The target is a Cro/CI family transcriptional regulator from Comamonadaceae, possibly a single domain of it.

Target sequence: MKHEKIISDLGGVSEVARLCEVTPQAVSQWTGVNPENGEKREIPKARLMYLKAIRPDVFATTTASIDAEKAAA

Starting nanobody, numbered sequentially rather than by an antibody scheme: QVQLVESGGGLVQAGGSLRLSCAASGFTSSIPSYWWYRQAPGKEREWVAAILTSSGRTWYADSVKGRFTISRDNAKNTVYLQMNSLKPEDTAVYYCNVIEIGPSPDAYAYWGQGTQVTVSA

A model of the two together, with the target as the first chain:
């Protein structure tokens, strides 16, 4: 699952920032590519699990569920 | 000692019904939603149903809509999956899953050990 799509499905950067109680700038840092090392940025795992818990409407899909369901992570 | 305990699985003929339970205990924080998953032999675990505890709103995978109903006892940390019109392709181990949350970003995922459902033709 692409994390940019998860953010869009949740209602965008501002809404995710509101749900996670962080700044929109922090949420923007969860997508794109880190310019220092070229690595793809992702939603932090704790934030992803938190969002799944409160927004089943977004995560109750096959793709979202697979990405969100690594219990041991 | 957090526990999730599934029960109610068994062997049933196609067209029959079973009711699964998931009893949650030992949690000290919020559980905003309960989730049911299943895993058939040789397949990846797939999502089945979810319920939001605050509103009681429910969601279902397309493969089970109209046949399965998730519900919750408001007085207990217990969630049910009523499975009607069972088909052989519903054969799987069924797992309960929750995510306990505290203040953001605290989130902890828990899984039960599963209960076997076998549907014979």
């Amino acid at each position: 699952m692409k994390h940019e799509k998860i953010i869009s499905d949740l209602g965008g950067v501002s809404e995710v920032a509101r749900l996670c109680e962080v700044t929109p700038q922090a949420v923007s840092q969860w997508t794109g590519v880190n310019p220092e090392n070229g690595e793809k940025r992702e939603i932090p795992k704790a934030r992803l699990m938190y969002l799944k818990a409160i927004r089943p409407d977004v995560f109750a899909t096959t793709t979202a569920s697979i990405d969100a369901e690594k219990a041991a992570a | 000692q957090v526990q999730l305990v599934e029960s109610g699985g068994g062997l049933v003929q196609a067209g029959g019904s079973l009711r699964l339970s998931c009893a949650a205990s030992g949690f000290t924080s919020s559980i905003p939603s309960y989730w049911w998953y299943r895993q058939a032999p040789g397949k990846e675990r797939e999502w089945v149903a979810a319920i939001l505890t605050s509103s009681g709103r429910t969601w279902y995978a397309d493969s089970v809509k109209g046949r399965f109903t998730i519900s919750r006892d408001n007085a207990k940390n217990t969630v049910y999956l009523q499975m009607n019109s069972l088909k052989p392709e519903d054969t799987a181990v069924y797992y309960c899953n929750v995510i306990e949350i505290g203040p953001s970003p605290d989130a902890y995922a828990y899984w039960g050990q599963g209960t076997q459902v076998t549907v014979s033709a």

All structures and binding outcomes described here come from computation, not from experiment.

The first trial, W59H, looks in silico like a downgrade from the starting nanobody, which serves as the initial working design. In the binder's CDR2, Trp59 packs against target Pro56, Asp57 and Ala60. With histidine there, the nanobody docks differently, and the residue lies against target Tyr50 and Ile54. The smaller, more polar ring probably cannot hold the patch that the indole covers.

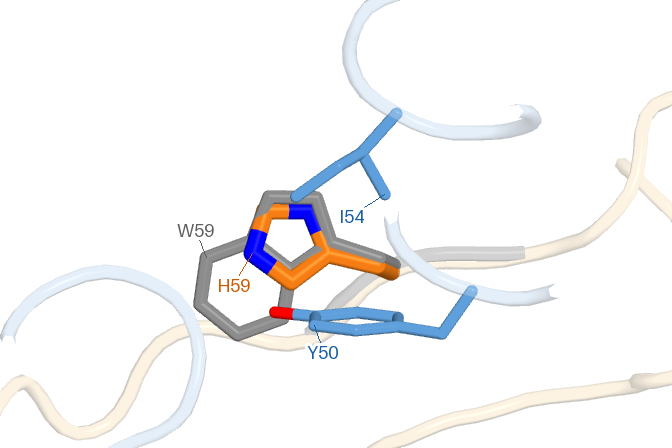
W59H beside target Tyr50 and Ile54, with the old binder laid onto the new pose, the old side chain in gray, the new one in orange and target residues in blue. Throughout, dashed lines are the polar contacts of just the one model drawn; the text follows the consensus of the predictions, so the two can differ.

For A50L, the prediction is a large setback. Binder Ala50, also in CDR2, has no steady contact with the target, yet the leucine variant yields no reliable complex. Lost contacts cannot account for this, but a larger side chain may crowd neighboring binder residues that do touch the target.

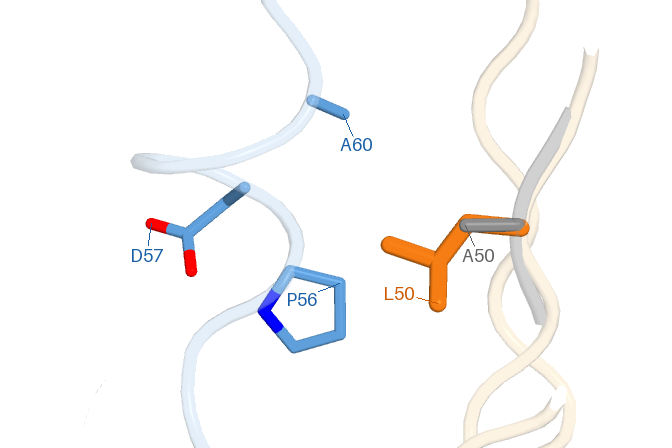
A50L laid onto the earlier pose, near target Pro56, Asp57 and Ala60.

With S33I/P105L in place, predicted binding is far weaker than for the working design. Binder Ser33 in CDR1 hydrogen-bonds to the backbone of target Ala53, and binder Pro105 in CDR3 rests against target Arg47. The pair of mutations removes a hydroxyl and a loop constraint, and no convincing pose remains. Their effects cannot be separated here.

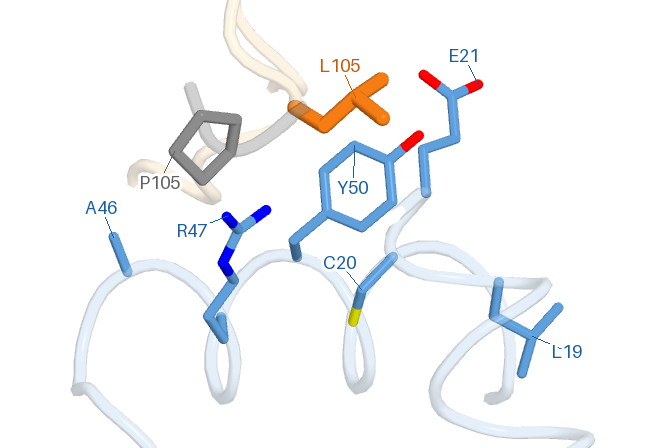
P105L laid onto the earlier pose, near target Cys20, Glu21, Arg47 and Tyr50.

The computed outcome for S33T, relative to the working design, is a wash. Threonine gives up the hydrogen bond to target Ala53 and packs on target Pro56 instead. Binder Pro32 loses target Ile54, while CDR3 picks up contacts with target Cys20, Ala46 and Ala53. These changes appear to balance, so the serine's hydrogen bond seems replaceable. Ser33 is retained.

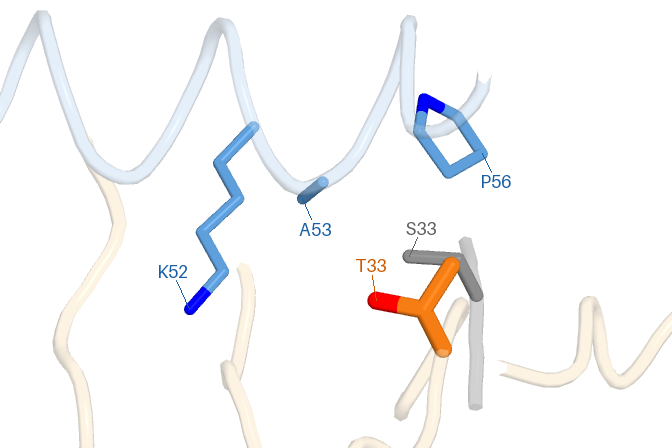
S33T with target Lys52, Ala53 and Pro56.

Carrying P32I/I101F, the binder is predicted to be severely impaired. In the working design, CDR1 Pro32 sits on target Ala53 and Ile54, and CDR3 Ile101 sits on target Tyr50, all along one helix. The variant cannot be placed with confidence. Both replacements add bulk against that helix, and either or both could be responsible.

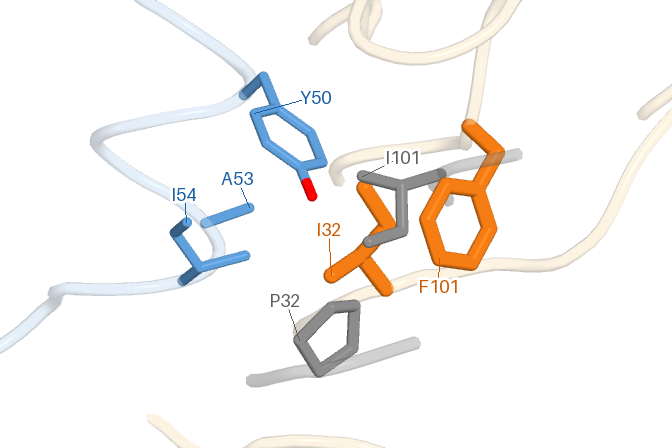
P32I/I101F with target Tyr50, Ala53 and Ile54.

P32I/S104V looks like a downgrade in the model. Binder Ile32 keeps target Ala53 but not Ile54. In CDR3, Ser104 hydrogen-bonds to target Arg47 and the backbone of target Cys20; valine, lacking a hydroxyl, keeps only the packing on target Tyr50. The pose shifts, and binder Trp59 and Ile99 lose target Ala60 and Met49, respectively. New contacts, including a salt bridge from binder Asp106 to target Arg47, evidently do not compensate. Neither mutation is isolated, though the survival of a pose with Ile32 casts some suspicion on Phe101 in the previous trial.

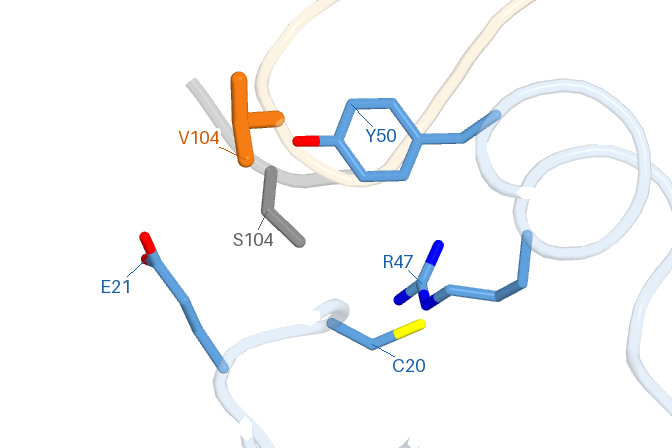
S104V with target Cys20, Glu21, Arg47 and Tyr50.

P105G/Y108D amounts to a predicted setback. Binder Pro105 packs on target Arg47, whereas glycine only grazes target Tyr50, and binder Ser104 loses its own packing on that tyrosine. Binder position 108 merely brushes target Met49 as either tyrosine or aspartate. A more flexible CDR3 with less packing surface is a plausible cause, although the added charge may also matter.

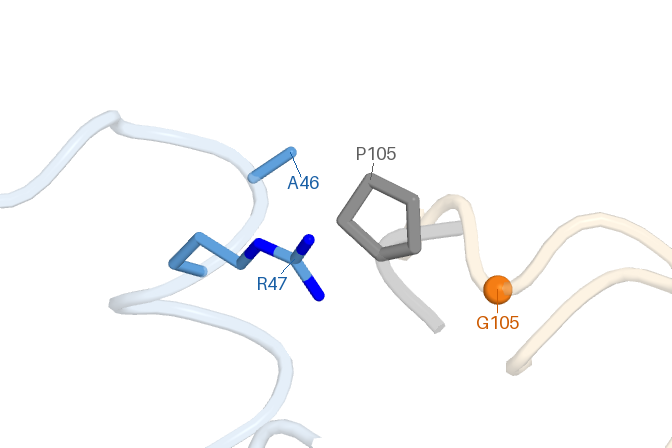
P105G with target Ala46 and Arg47.

With W59F, modelled binding is much weaker than for the working design. The binder's tryptophan spans target Pro56, Asp57 and Ala60, and phenylalanine leaves no dependable pose. Since histidine also fares poorly, aromatic character alone seems insufficient. The position probably needs the breadth of the indole, and perhaps its ring NH.

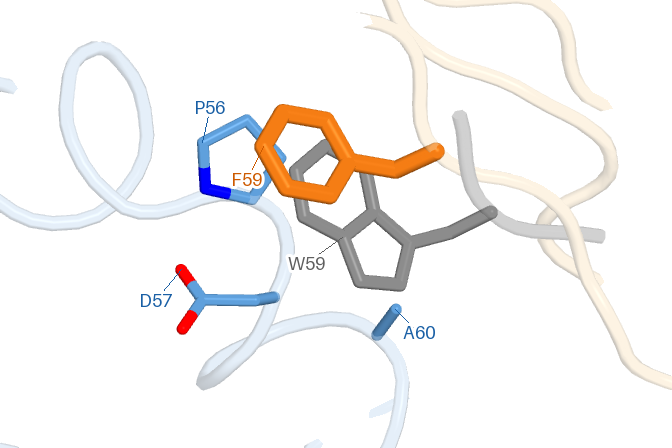
W59F with target Pro56, Asp57 and Ala60.

The predicted result for S33F is a heavy loss against the working design. The hydrogen bond from binder Ser33 to the backbone of target Ala53 is no longer possible, and no credible complex forms. Threonine loses the same bond without penalty, so the likelier problem is a large ring with little room beside the target helix.

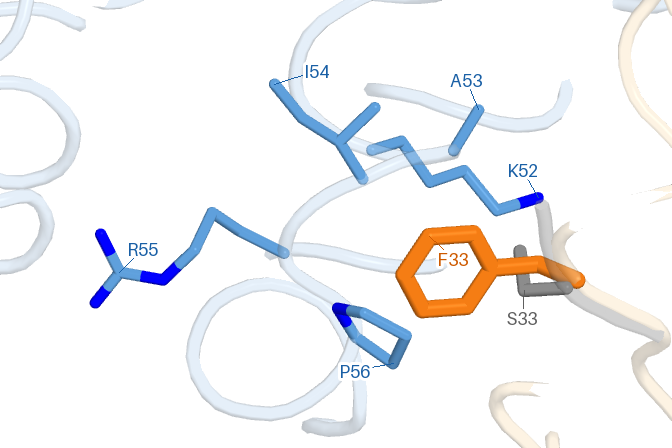
S33F laid onto the earlier pose, near target Lys52, Ala53, Ile54 and Pro56.

Carrying W35V, the binder is computed to bind far worse than the working design. Trp35 in CDR1 packs against target Lys52, Pro56, Phe59 and Ala60, and with valine the docking becomes uncertain. A short branched side chain presumably cannot cover this largely nonpolar surface, which suggests that the tryptophan is a central anchor.

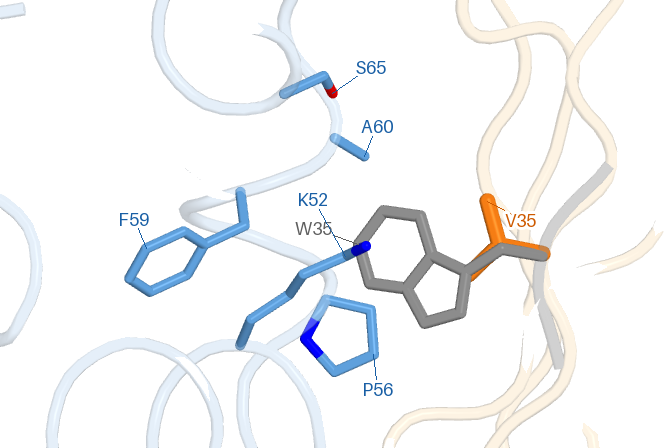
W35V laid onto the earlier pose, near target Lys52, Pro56, Phe59 and Ala60.

Tested in silico, I99L looks like an upgrade. This CDR3 residue packs on target Met49, Lys52 and Ala53 both before and after the mutation. The differences lie farther along the loop, where binder Pro105 trades packing on target Arg47 for a backbone hydrogen bond to it and gains target Cys20 and Glu21, while binder Ser104 leaves target Tyr50. Moving the side-chain branch away from the backbone may let the loop settle more favorably. I99L enters the working design.

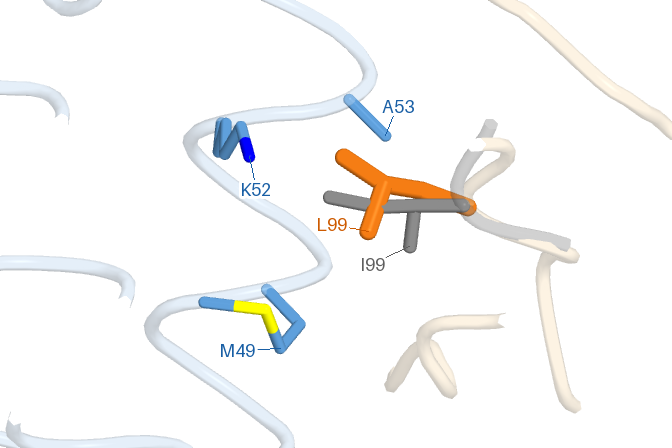
I99L with target Met49, Lys52 and Ala53.

For N97Q, the prediction is an improvement. Binder Asn97, at the base of CDR3, hydrogen-bonds to target Lys52. Glutamine keeps that bond and adds one to target Glu69, probably because its extra methylene lets the amide reach both charged groups. The binder's framework also engages further, with Tyr37 hydrogen-bonding to target Ser65 and Glu44 forming a salt bridge with target Lys70. N97Q is carried forward with I99L.

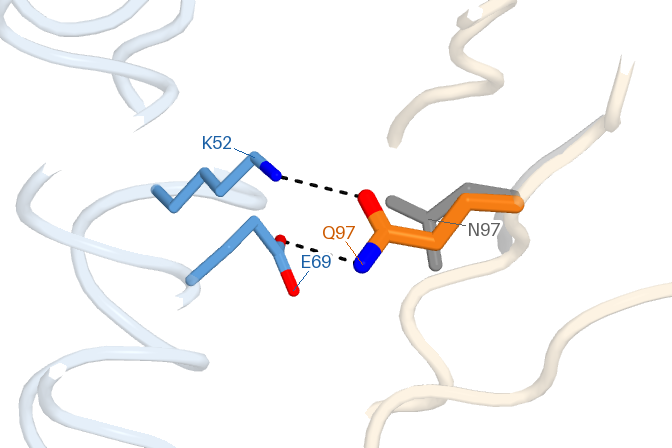
N97Q with target Lys52 and Glu69.

With L99I, which restores the original residue, predicted binding is weaker than for the working design. In this background, both side chains pack on target Lys52 and Ala53. Binder Pro32 gains target Ile54, and binder Tyr37 loses its hydrogen bond to target Ser65. The direct contacts do not explain the difference, but leucine is now favored with either residue at binder position 97, and it stays.

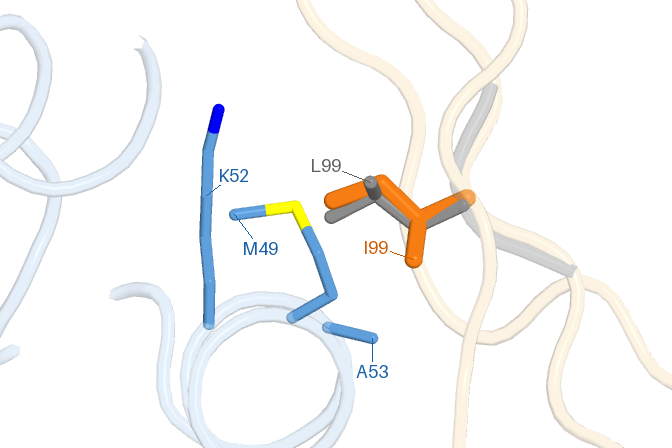
L99I with target Met49, Lys52 and Ala53.

The modelled outcome for P105Y/D106K, compared with the working design, is a gain. Binder Tyr105 keeps the proline's packing on target Cys20, Glu21 and Tyr50 and its backbone hydrogen bond to target Arg47. Binder Lys106 touches target Ala46, as the aspartate does, and also packs on Arg47, presumably through its aliphatic stem, since their charges are alike. Binder Ile101 gains target Ala53, and the backbone of binder Ser104 bonds to Arg47. Meanwhile, binder Pro32 and Ser33 release Ala53, and the bond from binder Tyr37 to target Ser65 is lost. A better-seated CDR3 may outweigh those losses. The credit belongs to the pair, and both mutations join the working design.

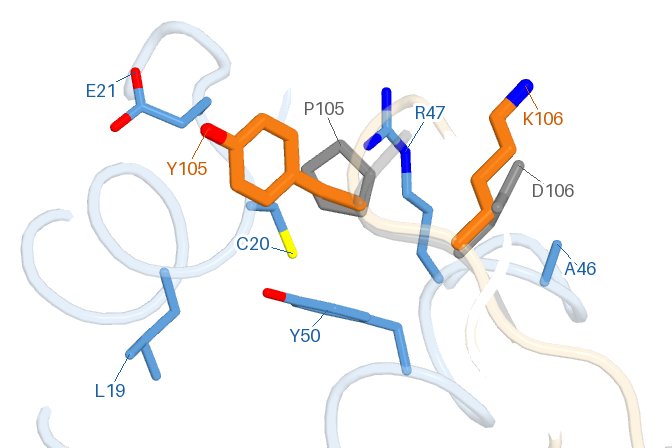
P105Y/D106K with target Cys20, Glu21, Ala46, Arg47 and Tyr50.

Carrying Y105E, the binder is predicted to be impaired relative to the working design. Glutamate preserves the packing on target Cys20, Glu21 and Tyr50 and the backbone bond to target Arg47, but it puts a negative charge close to Glu21. Repulsion is the likely cost. Binder Pro32 and Ser33 regain target Ala53, while binder Ile101 loses it.

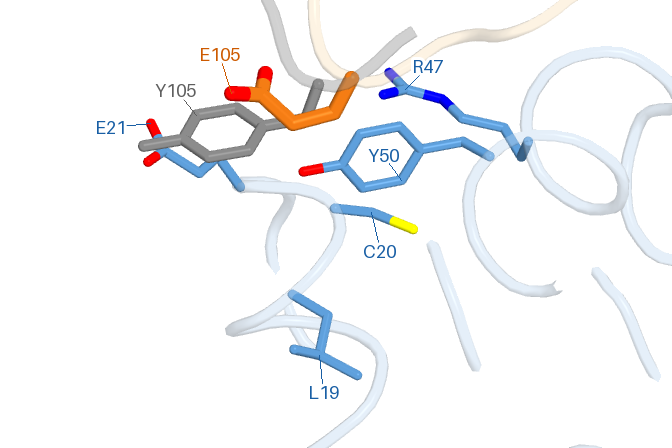
Y105E with target Cys20, Glu21, Arg47 and Tyr50.

Y105I looks like a neutral change in the model. Isoleucine keeps the tyrosine's partners and backbone bond. Target Ala53 again passes from binder Ile101 to Pro32 and Ser33, and binder Ala109 loses target Met49. Because the same exchange at Ala53 is tolerated here, charge becomes the stronger explanation for the glutamate result. An aromatic ring appears unnecessary at this position, although the working design keeps Tyr105.

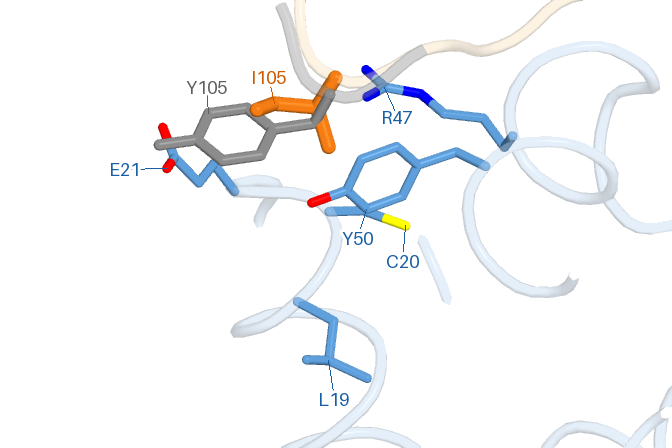
Y105I with target Cys20, Glu21, Arg47 and Tyr50.

P32F is a computed setback. Binder Pro32 by now only skims target Ala53, whereas phenylalanine packs on both Ala53 and Ile54. Across the interface, however, the binder's framework loses contacts: Tyr37 with target Glu69, Trp47 with target Ser65, and the salt bridge from Glu44 to target Lys70. The larger ring may tilt the nanobody, improving one edge at the expense of the other. Pro32 is retained.

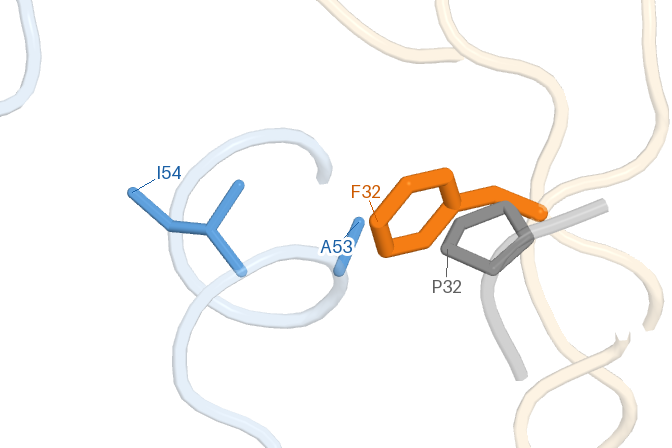
P32F with target Ala53 and Ile54.

The best design overall carries N97Q/I99L/P105Y/D106K, all in CDR3. It is predicted to bind far better than the starting nanobody, and its interface is modelled with confidence.

Final sequence: QVQLVESGGGLVQAGGSLRLSCAASGFTSSIPSYWWYRQAPGKEREWVAAILTSSGRTWYADSVKGRFTISRDNAKNTVYLQMNSLKPEDTAVYYCQVLEIGPSYKAYAYWGQGTQVTVSA

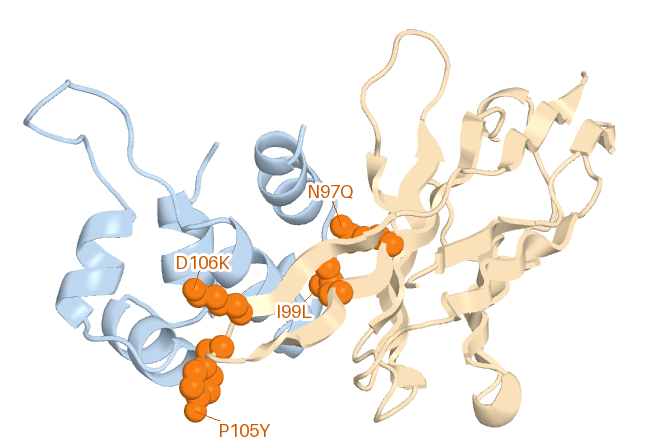
The final complex, with the target in pale blue, the binder in pale orange and the side chains that differ from the start as orange spheres.

Against this target, the predictions favor broad aromatic coverage of the surface around its Pro56, Phe59 and Ala60. Binder Trp35 and Trp59 supply it, supported by Trp47 and Leu52. Target Lys52 and Glu69 are best met by a polar side chain long enough to reach both, as glutamine does at binder position 97. Nearby, binder Tyr37 also hydrogen-bonds to target Lys52, Trp111 packs on target Glu69, and Glu44 pairs with target Lys70.

Along the target helix from Ala46 to Ala53, the models favor leucine over isoleucine at binder position 99, with Ile101 retained against target Tyr50 and Ala53. The backbone of binder residues 104, 105 and 107 hydrogen-bonds to target Arg47 and Ala46. Binder position 105 suits an uncharged side chain with packing surface, tyrosine or isoleucine, in designs that also carry Lys106.

The predictions disfavor smaller replacements for binder Trp35 or Trp59, added bulk at binder position 50, large rings at binder positions 32 and 33, and a negative charge beside target Glu21. Extra local packing is not enough when it costs contacts elsewhere in the interface.